Q: The target is a putative pre-16S rRNA nuclease from Gammaproteobacteria, and the binder is a minibinder of 94 residues. Which surface of the target does the binder cover?
Target sequence: MVWRGRPLVTEQPATLLAFDYGEASIGVAVGQTLTCTANPLGCVRVKQHRPQWHLIDQFISTWQPDALVVGVPVHMDGSEQPMTHAARRFMKKLEQRFSLPVHASDERLSTREAQSRLEELNRPHDSDDPIAAQIILEGWLANQGSTP
Starting binder sequence: SEEEREELRRAAERALERARSGGFRSWDDVARELYKEDYAEYVRVLGRPVTKDQLAWSYFDDADDTKRYLRESRDLSDREAAIRFLELLLRQLQ

This is the structural model for those sequences.
């Protein structure tokens, strides 16, 4: 039997930022564990395949998240690709720069779903990156309720 | 791309030569060279000049290398820290 202790203090609401890591830009969304909701925020520009960290600093400073989520791109069969490794390096930089927990989430198909949402909203020309980040965070929040 | 990597290498080389030859004024010299036409927008969005810390986190690939550089450069003058930053960046780009 494995004992799993809980802190005396009950679970507290947490604010999360999610990042949809990409070659040209990184979508950003914010969410709350209390409501299990997420909202798109914007993008972090990527120049020469490098995220511009002063923009990331602004999102962290503004929202003061308790934890971070990063969508990790894999092929549909689950195999890794070059962007998988880049996303993991990005996660380590986030953890080390901000001293916050950083969680991976599966981001397969999130871009297609984001584009579909923009079409349903009659906004097909808007950036899908923040919507993809929103979808990633929604999925992560939903999975937290099914922890065994 | 190889073209973008070569552009970055040349920008870093120009900034390094300026820093070594006594033309260094501040970290802004490095930021202007690396960001080129995007520089004005980045300063406008940030509301202040880009720092050594932000440049290191943006341009070094490895988090451990970034932290090591920031630790080791803490006691260096801005000029010396910039020269070291550019040398390490060029080494990374080889």
């Amino acid at each position: 039997m494995v004992w799993r202790g809980r802190p005396l203090v009950t679970e507290q609401p947490a604010t999360l930022l999610a990042f949809d890591y990409g070659e040209a830009s990184i979508g950003v969304a914010v969410g709350q564990t209390l409501t299990c909701t997420a909202n798109p925020l914007g993008c972090v520009r990527v120049k020469q395949h490098r995220p511009q960290w002063h923009l990331i600093d602004q999102f962290i400073s503004t929202w003061q998240p308790d934890a971070l989520v990063v969508g990790v791109p894999v092929h549909m069969d689950g195999s890794e690709q070059p962007m998988t490794h880049a996303a993991r390096r990005f996660m380590k930089k986030l953890e080390q720069r901000f001293s916050l927990p950083v969680h991976a989430s599966d981001e397969r198909l999130s871009t297609r779903e984001a584009q579909s949402r923009l079409e349903e909203l009659n906004r097909p020309h808007d950036s899908d990156d923040p919507i993809a980040a929103q979808i990633i965070l929604e999925g992560w929040l939903a999975n937290q309720g099914s922890t065994p | 791309s190889e073209e973008e990597r070569e552009e970055l290498r040349r920008a870093a080389e120009r900034a390094l030569e300026r820093a070594r030859s006594g033309g260094f004024r501040s970290w802004d010299d490095v930021a202007r060279e690396l960001y080129k036409e995007d520089y004005a927008e980045y300063v406008r969005v940030l509301g202040r000049p880009v720092t050594k810390d932000q440049l290191a986190w943006s341009y070094f690939d490895d988090a451990d290398d970034t932290k090591r550089y920031l630790r080791e450069s803490r006691d260096l003058s801005d000029r010396e820290a910039a020269i070291r930053f550019l040398e390490l960046l060029l080494r990374q780009l080889q």

A: It covers a strongly basic patch made of two parts. One is a loop, R45 and K47 to Q52, running into a helix that begins with W53, H54 and L55. The other is a helix presenting R89, K92, K93, Q96 and R97. Positive charge dominates, but W53, L55 and P51 offer nonpolar surface, and several backbone groups are open to hydrogen bonds. The starting binder meets this patch with helices 1 to 5, mixing acidic, aromatic and aliphatic side chains. The structures and the binding effects described here are all computed, so however plausible they look, they remain predictions and not measurements.

Q: The first substitution is Q54→D, in helix 4 of the binder. What does exchanging an amide for an acid do?

A: The design is predicted to bind better than the start, so D54 is carried forward. Q54 packs against the target's H54 and hydrogen-bonds to its D57; D54 has no steady contact with the target. Elsewhere, binder V45 now packs on the target's L55, and S58 hydrogen-bonds to the backbone of P51. The contacts do not fully explain the gain. One inference is that another negative charge suits a surface this basic, even without a direct partner.

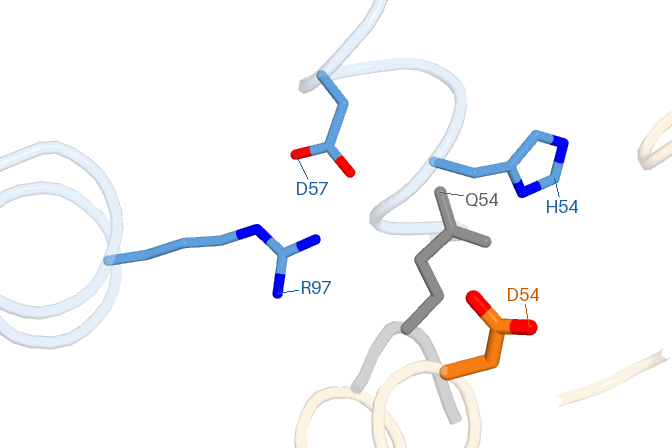
Close-up of Q54→D, with the old side chain gray, the new one orange, and the target's H54, D57 and R97 blue. Here and below, any dashes link polar atoms that lie close in one sampled model; some don't hold up in repeat predictions, and the text doesn't count them.

Q: Next is D64→N, in helix 5, which removes a charge but hardly changes the size. How does it fare?

A: It is strongly disfavored by the calculation, and D64 stays. In the best design so far, D64 forms a salt bridge with the target's K92. N64 only grazes K92 and Q96. The likely reason is the lost charge: an amide of nearly the same shape cannot pair with a lysine as an acid does. Several contacts around helices 3 and 4 shift as well, so the salt bridge may not be the whole story.

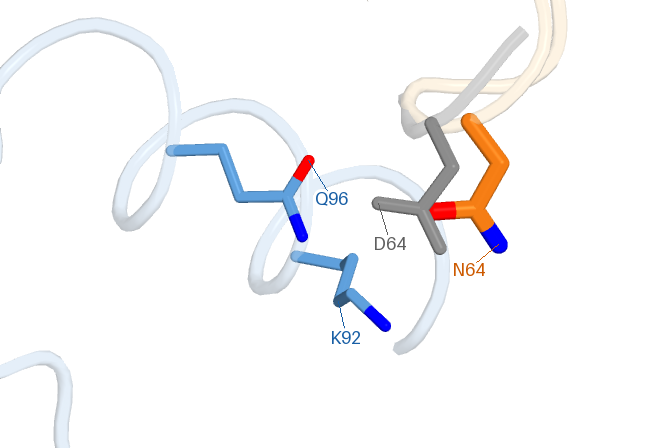
Close-up of D64→N, with the target's K92 and Q96.

Q: Y59→W swaps one aromatic side chain for a larger one near the end of helix 4. What happens?

A: The substitution is predicted to stabilize the complex, and W59 joins D54 in the best design so far. Both Y59 and W59 pack on the target's R50, so the kind of contact is unchanged. A reasonable inference is that the broader aromatic surface of tryptophan covers the long arginine side chain better.

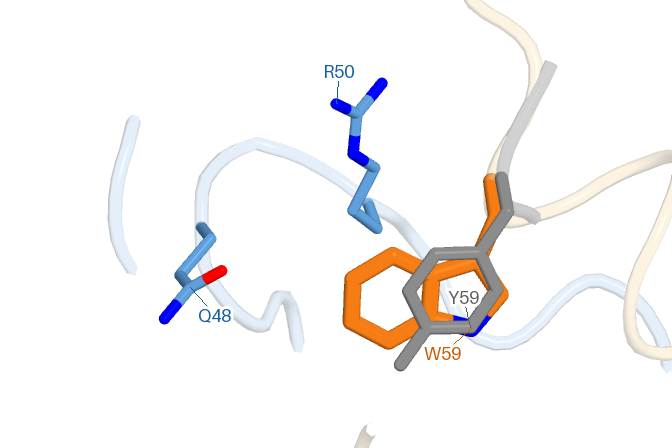
Close-up of Y59→W, with the target's Q48 and R50.

Q: E4→D, in helix 1, keeps the negative charge on a shorter side chain. Does that matter?

A: There is no clear change in predicted affinity, and E4 is kept. Glutamate and aspartate alike make only slight contact with the target's Q48. Binder D38 no longer packs on K47, but this brings no evident penalty. With so little contact at position 4 to begin with, a small change in length probably has little to act on.

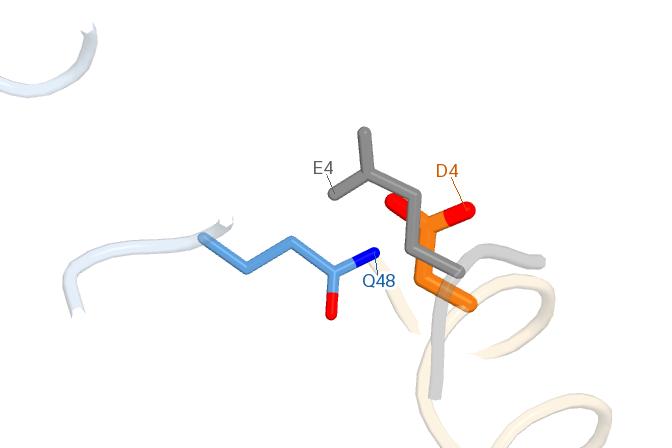
Close-up of E4→D, with the target's Q48.

Q: E41→Q, in helix 3, also removes a negative charge. What does the calculation say?

A: It predicts a large loss, so E41 remains. Yet E41 has no steady contact with the target in the best design so far, and the model of the variant is too uncertain for its new contacts to be read. The contacts therefore leave the result unexplained. The loss of a negative charge facing a basic surface may contribute, but that is only an inference.

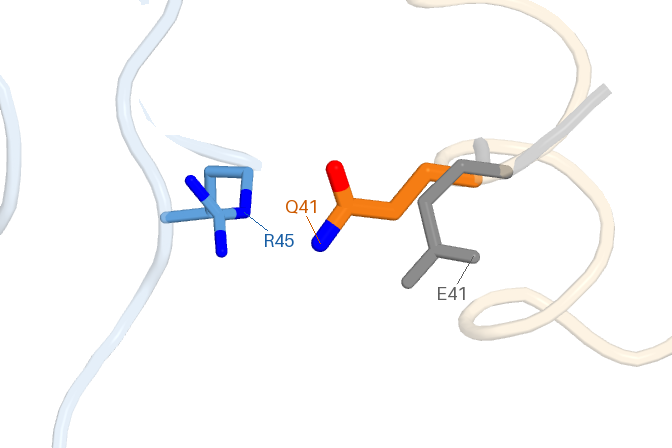
Close-up of E41→Q, with the variant laid onto the earlier design's pose and the target's R45 shown.

Q: A63→P puts a proline into helix 5. Is it tolerated?

A: No, the design is predicted to bind far worse, and A63 stays. The local contacts give no warning: A63 and P63 both pack on the target's K92, K93 and Q96, and binder D62 even gains a salt bridge with K92. The trouble may lie within the binder, because proline's rigid ring restricts the backbone and often disturbs a helix.

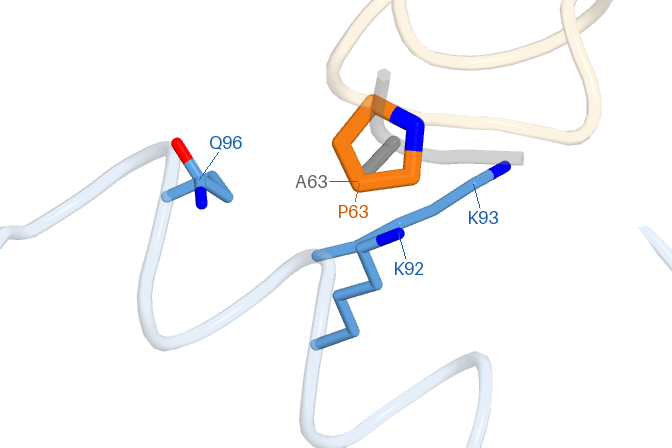
Close-up of A63→P, with the target's K92, K93 and Q96.

Q: L46→T, in helix 3, replaces a greasy side chain with a smaller, partly polar one. What is the effect?

A: This substitution is expected to reduce affinity, and L46 is retained. Leucine and threonine both pack on the target's H54, but threonine offers less nonpolar surface, which is a plausible cause. Two other changes may add to the loss: S58 gives up its hydrogen bond to the backbone of P51, and binder D54 comes close to the target's D57, which has the same charge.

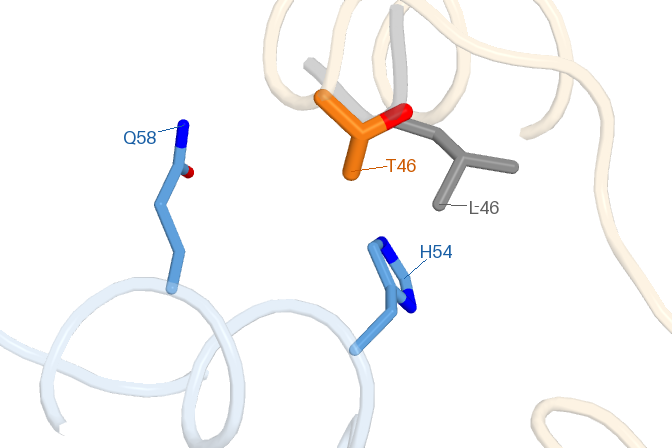
Close-up of L46→T, with the old binder laid onto the new pose and the target's H54 and Q58 shown.

Q: W57→D changes a large aromatic side chain in helix 4 to a small acid. Could the extra negative charge help here?

A: Apparently not; the calculation disfavors it heavily, and W57 stays. W57 packs on the target's W53, K93, Q96 and R97, while its backbone hydrogen-bonds to W53 and K93. The D57 variant has no reliably modelled interface, so its contacts cannot be compared. The likely inference is that a small acid cannot replace the broad aromatic surface that bridges both parts of the patch.

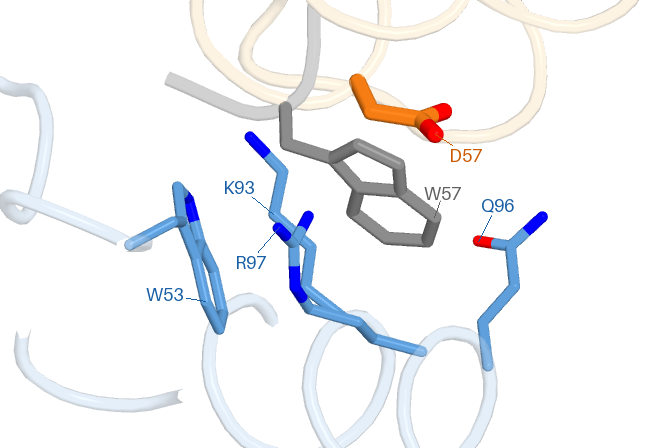
Close-up of W57→D, with the target's W53, K93, Q96 and R97.

Q: R48→K, in the loop after helix 3, keeps the positive charge. What comes of it?

A: A large predicted loss, so R48 is kept. R48 has just a slight contact with the target's H54, and K48 has no steady one. That small difference does not account for the size of the effect, and since both side chains are positive, net charge does not explain it either. The cause remains open.

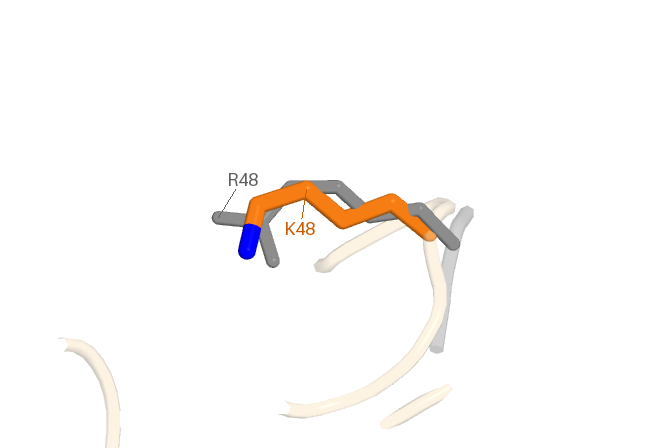
Close-up of R48→K, with the old binder laid onto the new pose and no target residue near enough to be drawn.

Q: L34→F, in helix 2, trades an aliphatic side chain for an aromatic one. Where does that lead?

A: To a predicted gain, and F34 is carried forward alongside D54 and W59. L34 has no steady contact with the target, and F34 only brushes K47. The clearer differences lie elsewhere: E4 packs on Q48, W59 reaches K47 as well as R50, and the backbone of Y42 hydrogen-bonds to Q52, though D38 loses its packing on K47. The larger ring may act indirectly, by helping neighboring residues settle against the loop.

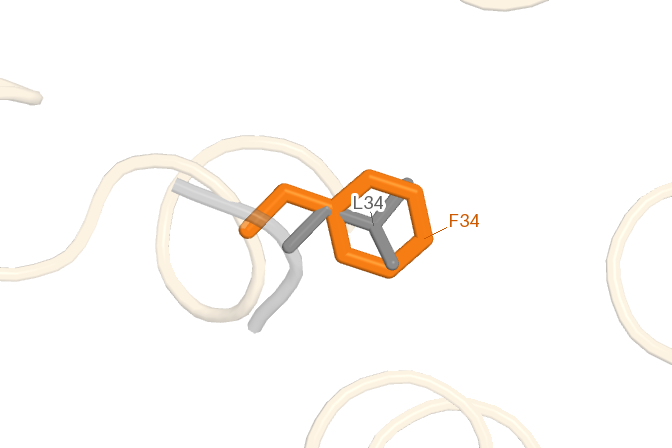
Close-up of L34→F, with no target residue near enough to be drawn.

Q: V45→I, in helix 3, adds a little nonpolar bulk. Does the interface use it?

A: The calculation sees no real difference, and V45 stays. Valine packs on the target's L55; isoleucine does too, and also touches R45. The small addition seems to bring no further benefit, perhaps because valine already meets the nonpolar need here.

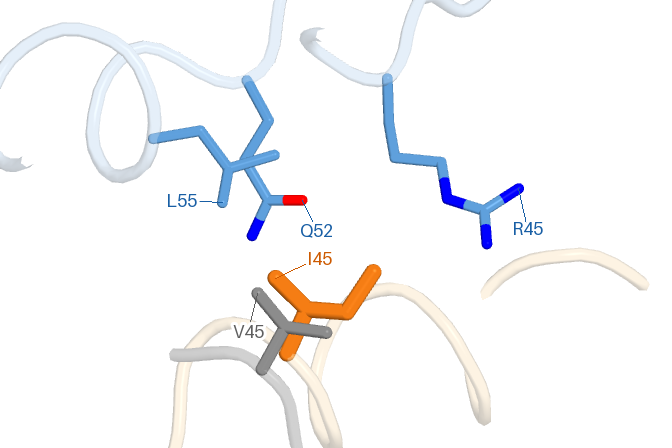
Close-up of V45→I, with the target's R45, Q52 and L55.

Q: Back to helix 1: E4→K reverses the charge at position 4. How does the prediction respond?

A: It stays about level, so E4 is retained. E4 now packs on the target's Q48 and hydrogen-bonds to H49. K4 keeps the packing but loses the hydrogen bond, while binder V45 gains contact with Q52. Position 4 appears to contribute little through its charge, as its main neighbor, Q48, is neutral.

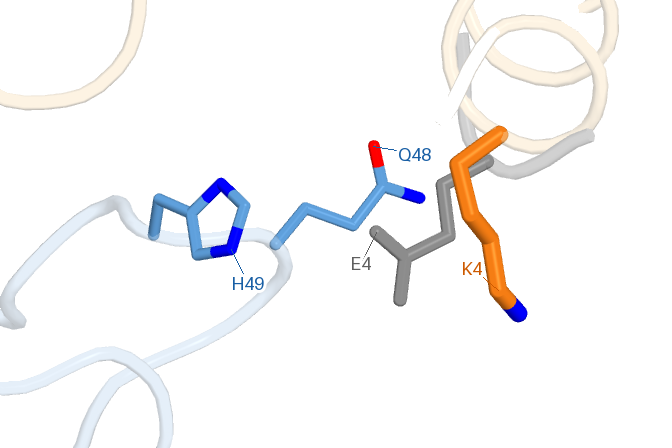
Close-up of E4→K, with the target's Q48 and H49.

Q: L46→R returns to the helix 3 position, this time with a long, charged side chain. What is the outcome?

A: The substitution is predicted to destabilize the complex severely, and L46 remains. R46 still packs on the target's H54, and Y35 gains contacts with Q52, but Y42 loses its contacts with Q52, and S58 loses its bond to the P51 backbone. Like threonine, arginine gives up leucine's purely nonpolar character; it also adds positive charge to a mostly basic surface.

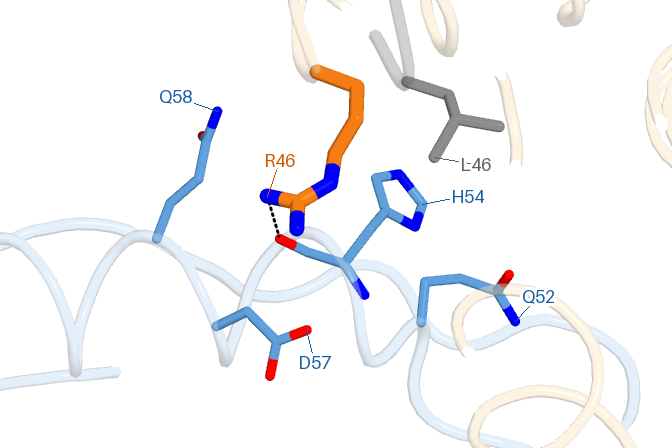
Close-up of L46→R, with the target's Q52, H54, D57 and Q58.

Q: S58→E, in helix 4, introduces a longer, acidic side chain. Is that an advantage?

A: Predicted affinity holds steady, and S58 is kept. The side chain of S58 hydrogen-bonds to the backbone of P51. E58 bonds to the backbone of W53 instead and packs on Q52 and W53. One set of contacts seems to make up for the other.

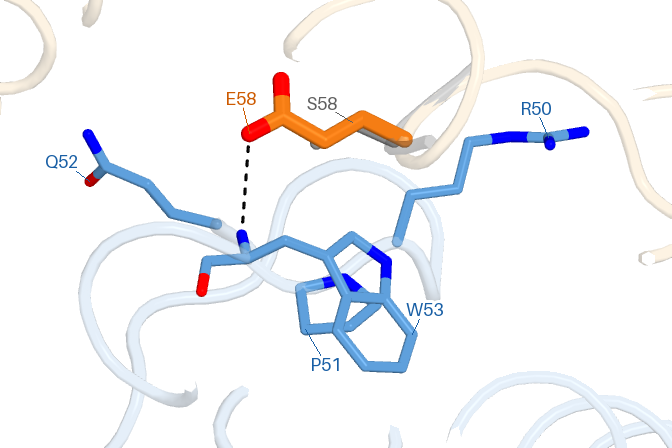
Close-up of S58→E, with the target's R50, P51, Q52 and W53.

Q: E4→N tests a shorter, neutral side chain at position 4. Does it change anything?

A: Nothing appreciable is predicted, and E4 stays. N4 still packs on the target's Q48 but lacks the hydrogen bond to H49. As with lysine, losing that bond carries no visible cost, so it probably adds little.

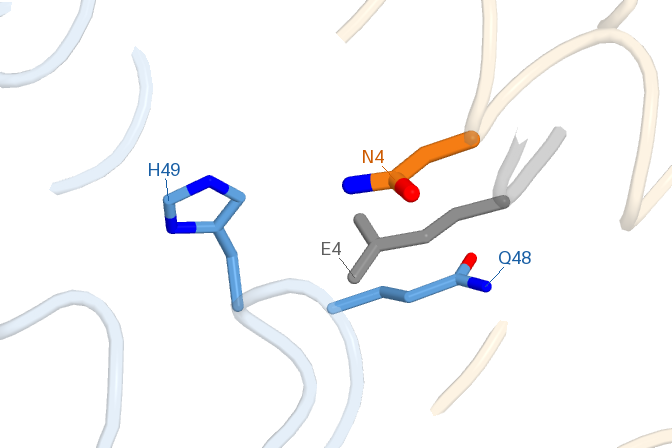
Close-up of E4→N, with the target's Q48 and H49.

Q: And E7→K, one turn further along helix 1?

A: The two designs come out roughly equal, and E7 is retained. E7 has a marginal contact with the target's Q48, and K7 has no steady one. With so little interaction there, reversing the charge has little to disturb.

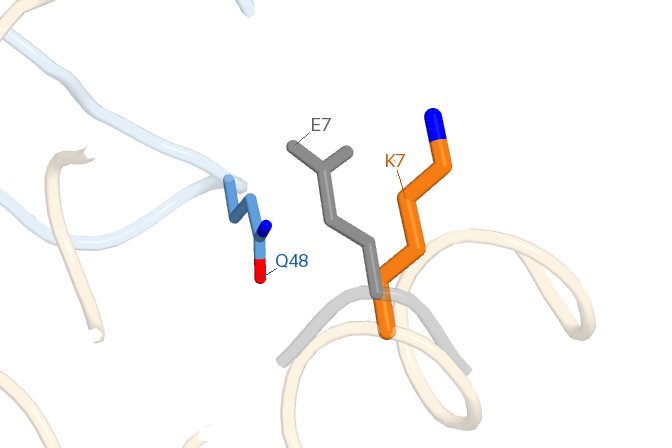
Close-up of E7→K, with the target's Q48.

Q: Which design is the overall best?

A: It is the one carrying Q54→D, Y59→W and L34→F, and it is predicted to bind far better than the start.
Final binder sequence: SEEEREELRRAAERALERARSGGFRSWDDVAREFYKEDYAEYVRVLGRPVTKDDLAWSWFDDADDTKRYLRESRDLSDREAAIRFLELLLRQLQ

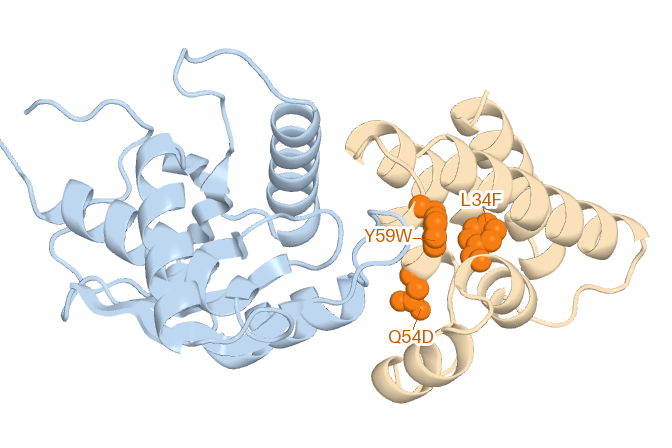
The whole final complex, with the target pale blue, the binder pale orange, and the side chains that differ from the start shown as orange spheres.

Q: What, then, does this target want from a binder?

A: The predictions favor acids facing its basic residues, around a broad aromatic center. In the final model, D38 and E37 pair with K47, D53 with R97, D61 with R50, and D64 with K92. Of these, only D64 is tested, and neutralizing it is costly. Keeping E41 acidic is also favored, though the reason is unclear.

Position 57 calls for a large aromatic side chain rather than a small acid, and position 59 favors tryptophan over tyrosine against R50. Position 46 needs a nonpolar side chain such as leucine, since both polar replacements lose. Position 45 accepts either valine or isoleucine. Phenylalanine at 34 and aspartate at 54 are favored too, but their benefits are not explained by direct contacts.

Positions 4, 7 and 58 tolerate the changes tried, so they offer room for variation more than a clear route to stronger predicted binding. The predictions advise against proline at 63, and against lysine at 48, even though it keeps the charge. That last result is a reminder that a residue with few visible contacts can still matter.